Client: The target is a rhodanese domain-containing protein from Rhodobacterales, and the site mixes greasy side chains with charged and polar ones across helices and loops. How can a nanobody cover the first kind while accommodating the second?

The target sequence is: MRYFLTLLLSIFLNLNVAHAQDIEIEVAQLKNLLGKNAVVIDIRREEEWKQTGVIFGSLLSTFFNKDGTANIDVFLSDLRESVSAEQKILLICRTGRRTKVATKFMRSNTEFKEVFSVIGGITEWKKQGFTTVSYP

The starting nanobody is: QVQLVESGGGLVQPGGSLRLSCAASGFNFSDYIMNWYRQVPGQGLEWVTSIFDDGIKFYADSVKGRFTVSRDNPKSTVSLQMNSLKPEDTGVYYCMAVNLSTLPEKHWGQGTQVTVSS

Computed backbone of the complex, before any changes:
Amino acid sequence: MRYFLTLLLSIFLNLNVAHAQDIEIEVAQLKNLLGKNAVVIDIRREEEWKQTGVIFGSLLSTFFNKDGTANIDVFLSDLRESVSAEQKILLICRTGRRTKVATKFMRSNTEFKEVFSVIGGITEWKKQGFTTVSYP
Amino acid sequence: QVQLVESGGGLVQPGGSLRLSCAASGFNFSDYIMNWYRQVPGQGLEWVTSIFDDGIKFYADSVKGRFTVSRDNPKSTVSLQMNSLKPEDTGVYYCMAVNLSTLPEKHWGQGTQVTVSS
Repeated sequence: MRYFLTLLLSIFLNLNVAHAQDIEIEVAQLKNLLGKNAVVIDIRREEEWKQTGVIFGSLLSTFFNKDGTANIDVFLSDLRESVSAEQKILLICRTGRRTKVATKFMRSNTEFKEVFSVIGGITEWKKQGFTTVSYP
Repeated sequence: QVQLVESGGGLVQPGGSLRLSCAASGFNFSDYIMNWYRQVPGQGLEWVTSIFDDGIKFYADSVKGRFTVSRDNPKSTVSLQMNSLKPEDTGVYYCMAVNLSTLPEKHWGQGTQVTVSS
């Protein structure tokens, strides 16, 4: 009669791993969220939309002017017409730089609760082989 | 412990200027987004301006061209230069600090009164 003593692992690993707040998502995550209750917002300028196309179903609203200033009131007005405060919002720009700043502003100063910046922007989206549609 | 103390408020005539200061302590100031808000009588809290840890600045449309935000990281201070003041700028001005890299806790000062009146 063989007794297997199952040693109960008595080490309580208190993994209080404080994860840094995740404000960024990968383009693969964006792809998986398309067509669900998430809103993709392309924050680039109109000439950039013409140059690359846009992700199908994106809301198009420019956050930064060419001179680097932001038109906060217009941008937020556009969002409030189409997006609820509880929806998951995925911001995309060319490379992720503008959206990282815009995401931080929205999380710190607006009612929108789930705002994320897409790492690598439209450039990475296309590099991964995902499609865009013509604008207009 | 985190502390934000606003100063520089007062009574000024329309068209005048004031400079607000916010002295910060209890955190690594250079990692924080610094903000000015105001409480206008009879209305809710209104965002006025932000200055990011990297120096990027945002302004509400109502203050663009009249207000300038700045920060001095070695002195742990944020300032608001308010020019061409109008009666509608009257309110209690609050400094707010947030760092989204840890927990999104907002730290508020106790406010300084700005009154623009003839």

Consultant: That depends on the size and polarity of each side chain. All structures here are modeled, and every verdict on binding is a prediction from a computed interface score, not a measurement. Numbering runs sequentially along each chain, without an antibody scheme.

Initially, the binder's W47, F52, I56 and F58 cover a hydrophobic patch that includes the target's I72, V101 and F105. The binder's N35 and Y37 both hydrogen bond to the target's N109. Each mutant is compared with the baseline, the best design up to that point.

Client: What does N35Y do in the binder's CDR1?

Consultant: It makes a far poorer predicted binder. The hydrogen bond from N35 to the target's N109 gives way to a complex that cannot be modeled reliably. A tyrosine ring is probably too bulky for the space a small amide occupies.

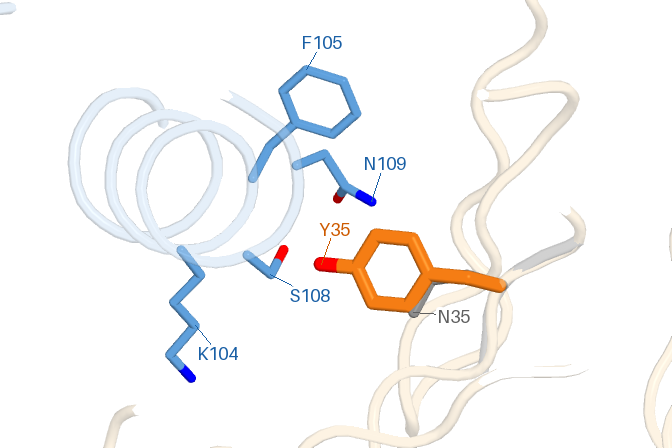
N35Y laid onto the earlier design's pose, with the old side chain gray, the new one orange, and target residues K104, F105, S108 and N109 blue. Throughout, dashed lines are the polar contacts of just the one model drawn; the text counts only contacts that most of the models share.

Client: And S30G, also in CDR1?

Consultant: The score is essentially unchanged. Neither serine nor glycine makes lasting contact with the target, so the hydroxyl seems dispensable. The baseline keeps S30.

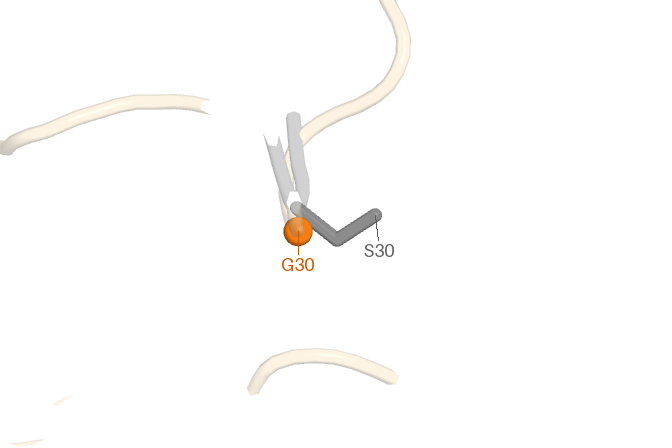
S30G, with no target residue close enough to draw.

Client: How does F58W fare in CDR2?

Consultant: By the score, it is far inferior. F58 rests against the target's F63, F64, A70, I72, V101 and F105, whereas the tryptophan mutant has no dependable placement. The larger double ring may not fit among those hydrophobic neighbors.

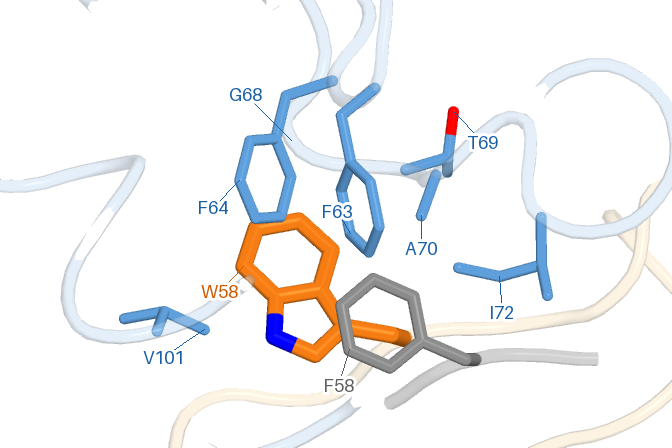
F58W with target residues F63, F64, G68, T69, A70, I72 and V101.

Client: What about V98E in CDR3?

Consultant: This is a much poorer predicted binder. V98 only grazes the target's S108, yet with glutamate the binding arrangement becomes uncertain. So light a contact hardly explains the drop, though a charge might be costly in a partly enclosed spot.

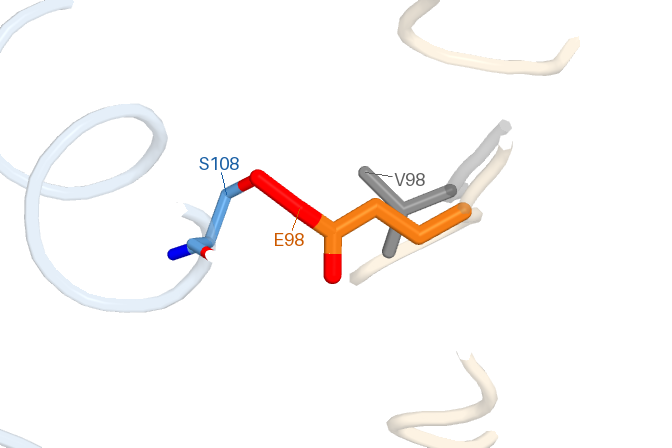
V98E with the target's S108.

Client: Suppose position 58 takes F58Y.

Consultant: That mutant is inferior by a wide margin in the score, and its position on the target is unresolved. Tyrosine adds only a hydroxyl to the ring that sits in the hydrophobic patch. I infer that the patch has little room for extra bulk, or no partner for a polar group.

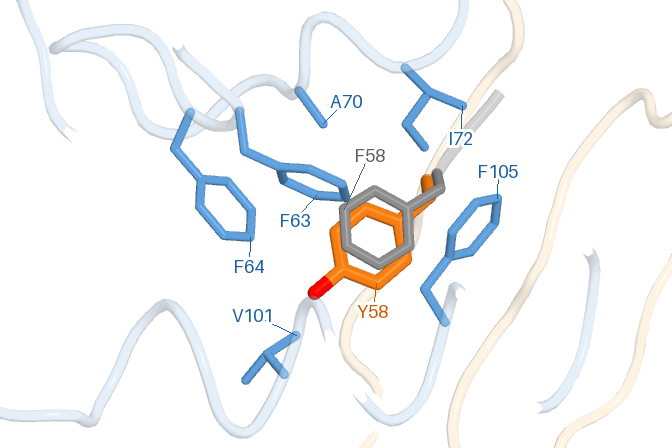
F58Y with target residues F63, F64, A70, I72, V101 and F105.

Client: What happens with I33T in CDR1?

Consultant: The result is a poorer predicted binder. I33 brushes the target's K104, while threonine makes no persistent contact. The binder's F52 also loses touch with the target's V101, suggesting that isoleucine helps position that ring.

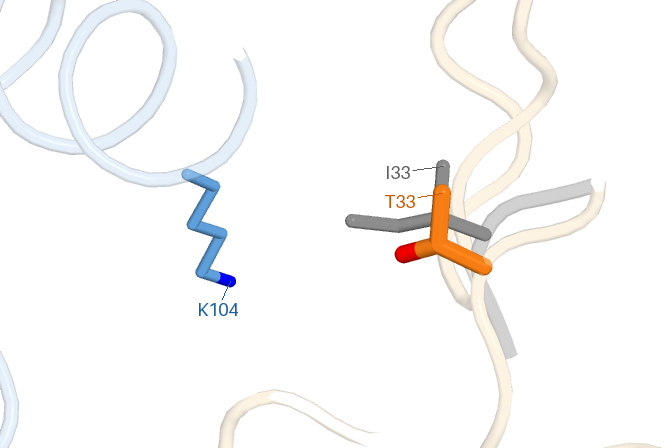
I33T with the target's K104.

Client: And L103Q in CDR3?

Consultant: It is inferior by the score. Neither leucine nor glutamine holds a consistent contact with the target in this comparison, so the contacts leave the decline unexplained. L103 stays.

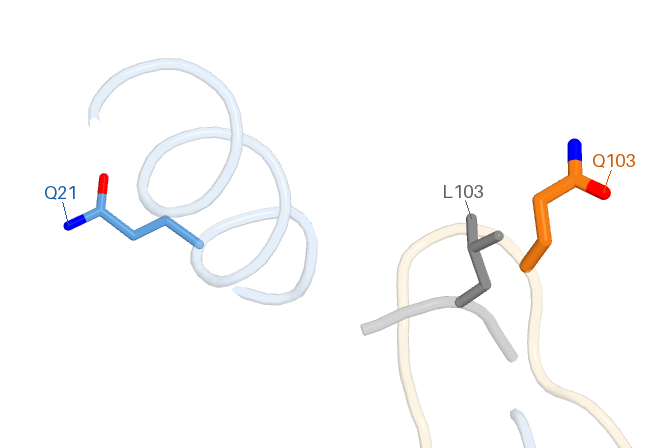
L103Q with the target's Q21.

Client: How about F52Y in CDR2?

Consultant: Tyrosine gives a poorer predicted binder. F52 lies against the target's V101, K104 and F105. Y52 keeps the last two and adds a hydrogen bond to the F105 backbone, but loses V101. The new bond apparently does not repay the lost hydrophobic contact.

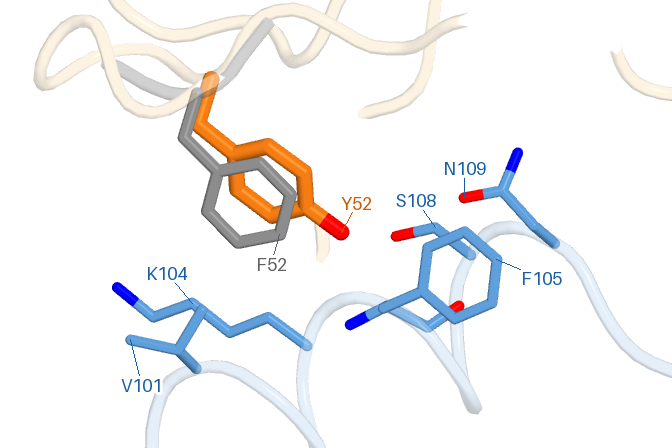
F52Y with target residues V101, K104, F105, S108 and N109.

Client: What does F58I do?

Consultant: It is superior by the score and becomes the baseline. Isoleucine retains the target's F64, A70 and F105 while giving up F63, I72 and V101. Elsewhere, the binder's I33 settles against the target's K104, and the binder's D53 forms a salt bridge with that lysine. A backbone hydrogen bond between the binder's D61 and the target's D73 disappears.

A smaller, fully nonpolar side chain may let the surrounding surface seat better, even though it touches less itself.

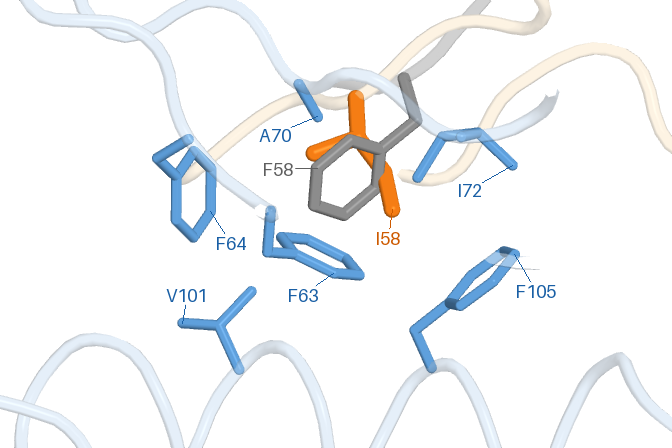
F58I with target residues F63, F64, A70, I72, V101 and F105.

Client: On that baseline, what about L100S in CDR3?

Consultant: It yields a better predicted binder, so the baseline now carries both F58I and L100S. Leucine leans on the target's K104 and R107, whereas serine hydrogen bonds to K104. The binder's V98 now nestles against the target's S108, and its L103 against the target's R107. Meanwhile K104 loses its contact with the binder's F52 and its salt bridge with D53.

A small hydroxyl plausibly suits this charged edge and lets neighboring CDR3 residues approach.

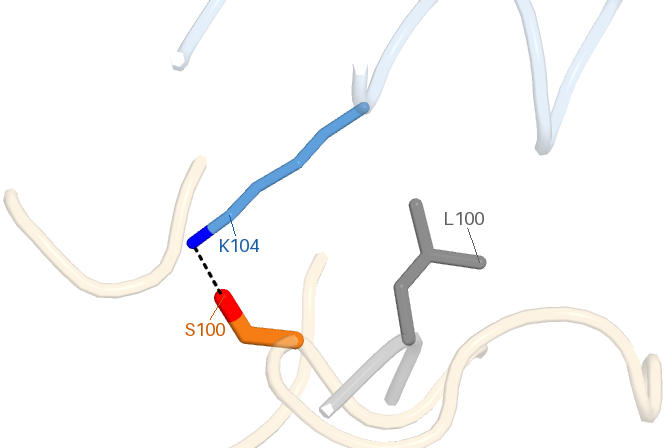
L100S with the target's K104, the old binder laid onto the new pose.

Client: How does F52T compare?

Consultant: The score puts it far below the baseline. F52 covers the target's V101 and F105, but threonine only just reaches V101. The hydrogen bond from the binder's S100 to the target's K104 goes too. Taken with the tyrosine mutant, this suggests a need for a large, wholly nonpolar side chain.

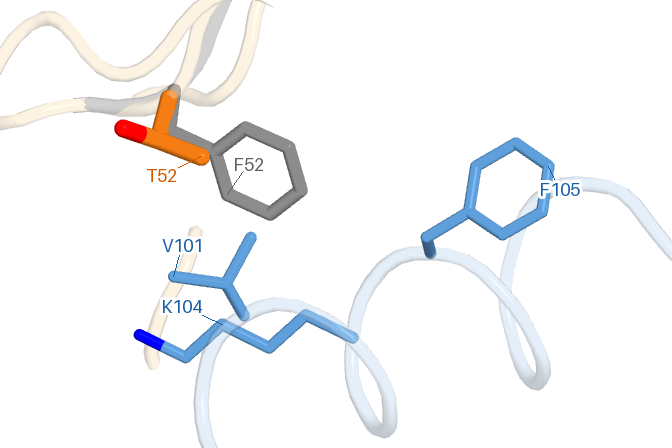
F52T with target residues V101, K104 and F105.

Client: What comes of P104R in the binder's CDR3?

Consultant: Predicted binding is about the same. Proline sits against the target's Q21, which arginine merely skims, and the binder's V98 loses its contact with the target's S108. Neither loss appears to matter much here. The baseline is unchanged.

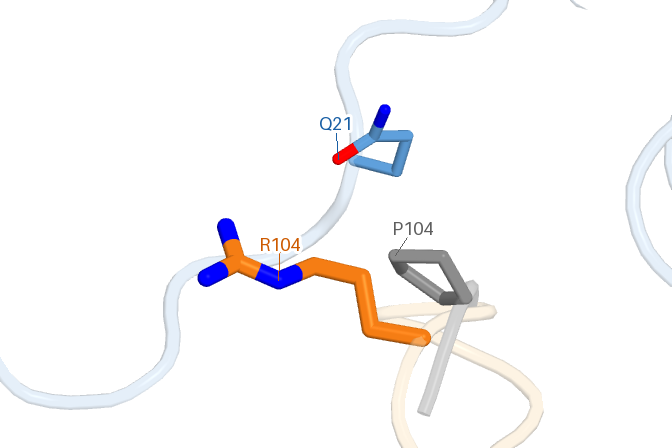
P104R with the target's Q21.

Client: And P104T?

Consultant: It is level with the baseline by the score. Threonine likewise loosens the contact with the target's Q21, and the binder's V98 again parts from the target's S108. Since such different side chains are tolerated, this position seems undemanding. Proline stays.

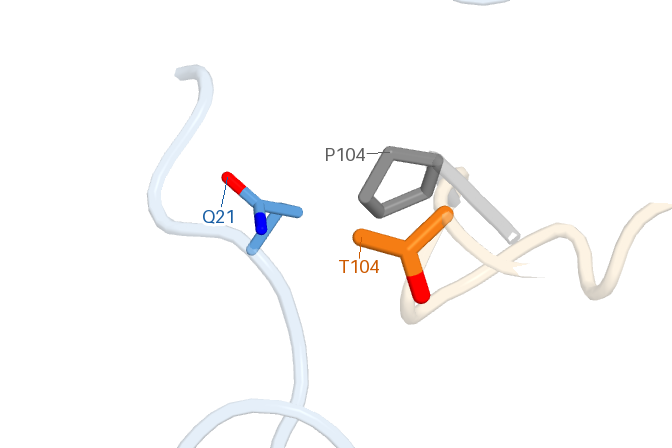
P104T with the target's Q21.

Client: Back in CDR1, what does N35E do?

Consultant: Glutamate makes a much poorer predicted binder. It still hydrogen bonds to the target's N109, and the salt bridge between the binder's D53 and the target's K104 returns, while the binder's V98 leaves the target's S108. Those shifts do not account for so large a drop. Both glutamate and tyrosine are bigger than asparagine, so space may be tight, and burying a charge could add to the cost.

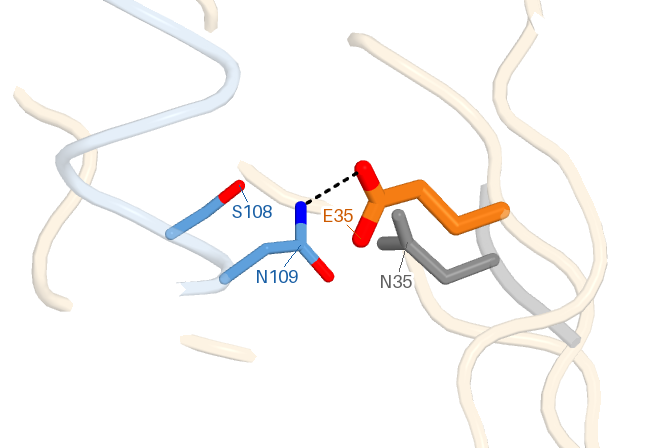
N35E with the target's S108 and N109.

Client: What about I58E in CDR2?

Consultant: By the score, that mutant is greatly inferior. Isoleucine fits against the target's F64, A70 and F105, but glutamate leaves no trustworthy model of the complex. A carboxylate would probably shed water there without finding a partner. All the mutants at this position point to a preference for nonpolar side chains of limited size.

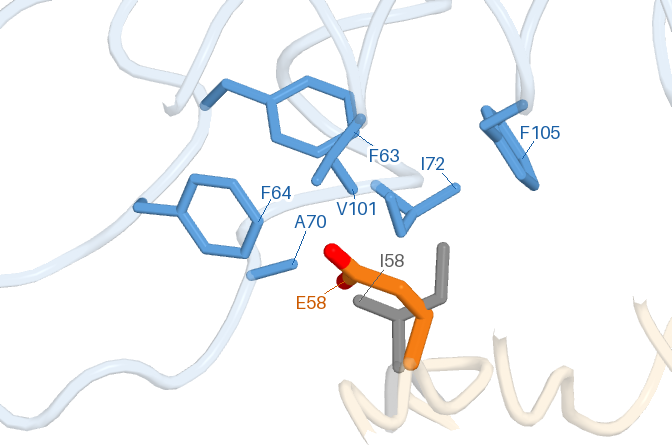
I58E laid onto the earlier design's pose, with target residues F63, F64, A70, I72, V101 and F105.

Client: How does K106R fare in CDR3?

Consultant: It is a comparable predicted binder. Lysine and arginine both hydrogen bond to the backbone of the target's S108, so either long, basic donor seems adequate. The baseline keeps lysine.

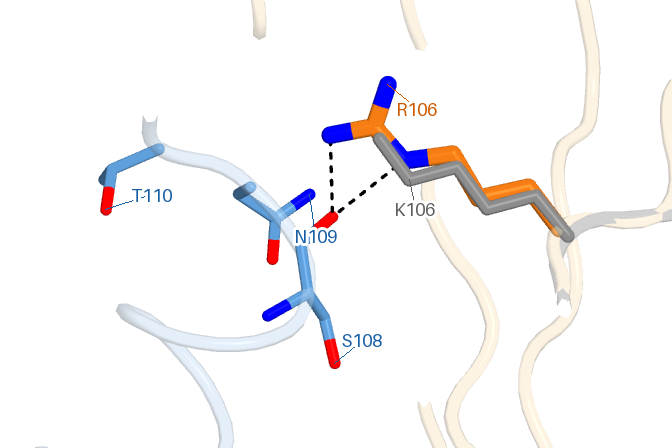
K106R with target residues S108, N109 and T110.

Client: And Y59F in CDR2?

Consultant: The score hardly moves. Both rings make only glancing contact with the target's I72, although the binder's V98 slips off the target's S108 in the mutant. The hydroxyl appears to contribute little, and the mutation is not kept.

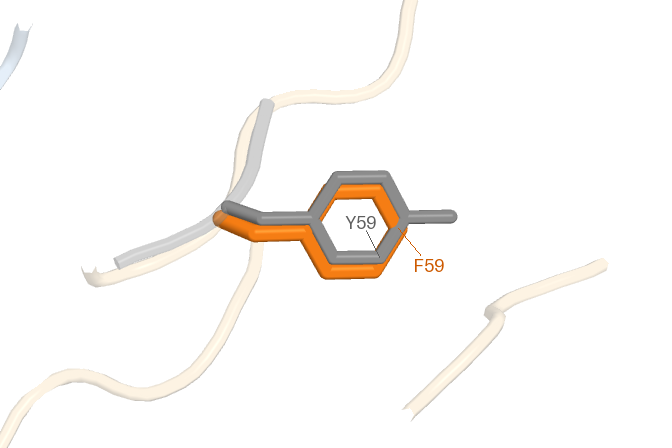
Y59F, with no target residue near enough to draw.

Client: What does S101A do in the binder's CDR3?

Consultant: Predicted binding holds steady. Serine and alanine make the same backbone-to-backbone hydrogen bond with the target's Q21. That bond needs no side-chain hydroxyl, which likely explains the tie. S101 remains.

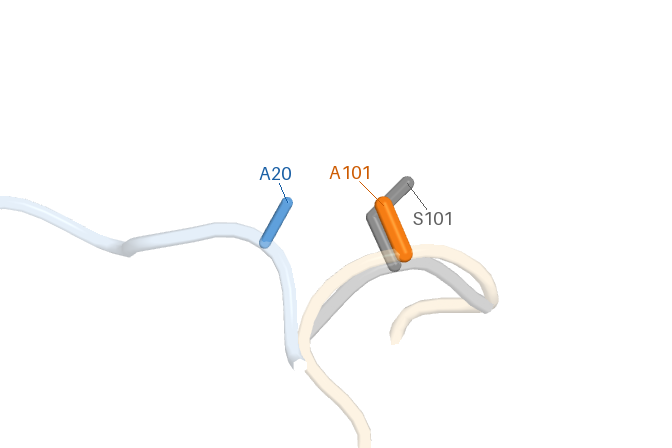
S101A with the target's A20.

Client: Which design comes out best overall?

Consultant: The one carrying F58I and L100S. It is a far better predicted binder than the starting nanobody, and its interface is modeled with confidence.

Its sequence is: QVQLVESGGGLVQPGGSLRLSCAASGFNFSDYIMNWYRQVPGQGLEWVTSIFDDGIKIYADSVKGRFTVSRDNPKSTVSLQMNSLKPEDTGVYYCMAVNSSTLPEKHWGQGTQVTVSS

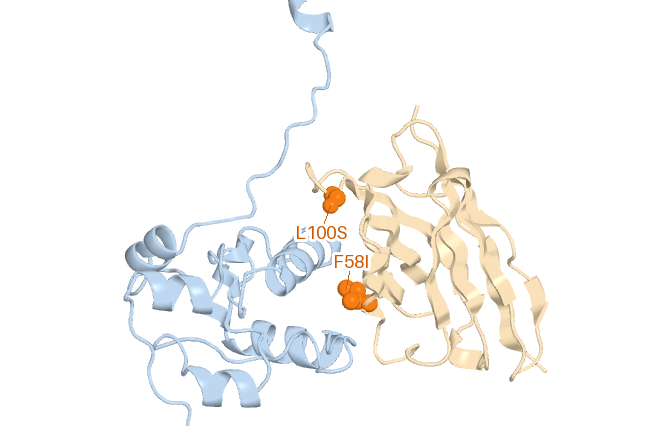
The whole final complex, with the target pale blue, the binder pale orange, and the side chains that differ from the start as orange spheres.

Client: So what does this target want from a binder?

Consultant: The predictions favor a closely fitted hydrophobic center. On the binder, that means phenylalanine at 52 against the target's V101 and F105, and compact isoleucine at 58 against the target's F64, A70 and F105. The binder's W47 and I56 complete that cover, though no mutant tests them.

Around the center, they favor small, neutral hydrogen-bonding groups: asparagine at 35, joining the binder's Y37 on the target's N109, and serine at 100 for the target's K104. The binder's I33, V98 and L103 are best left nonpolar, beside the target's K104, S108 and R107 respectively. Binder position 106 accepts either lysine or arginine, and 30, 59, 101 and 104 tolerate the substitutions tried.

The predictions argue against larger or charged side chains at 35 and 58, glutamate at 98, and hydroxyl-bearing replacements at 52. An added hydrogen bond or salt bridge is not enough by itself, as both appear in poorer predicted binders. What they favor is a polar contact that leaves the hydrophobic fit intact and buries no unpartnered charge.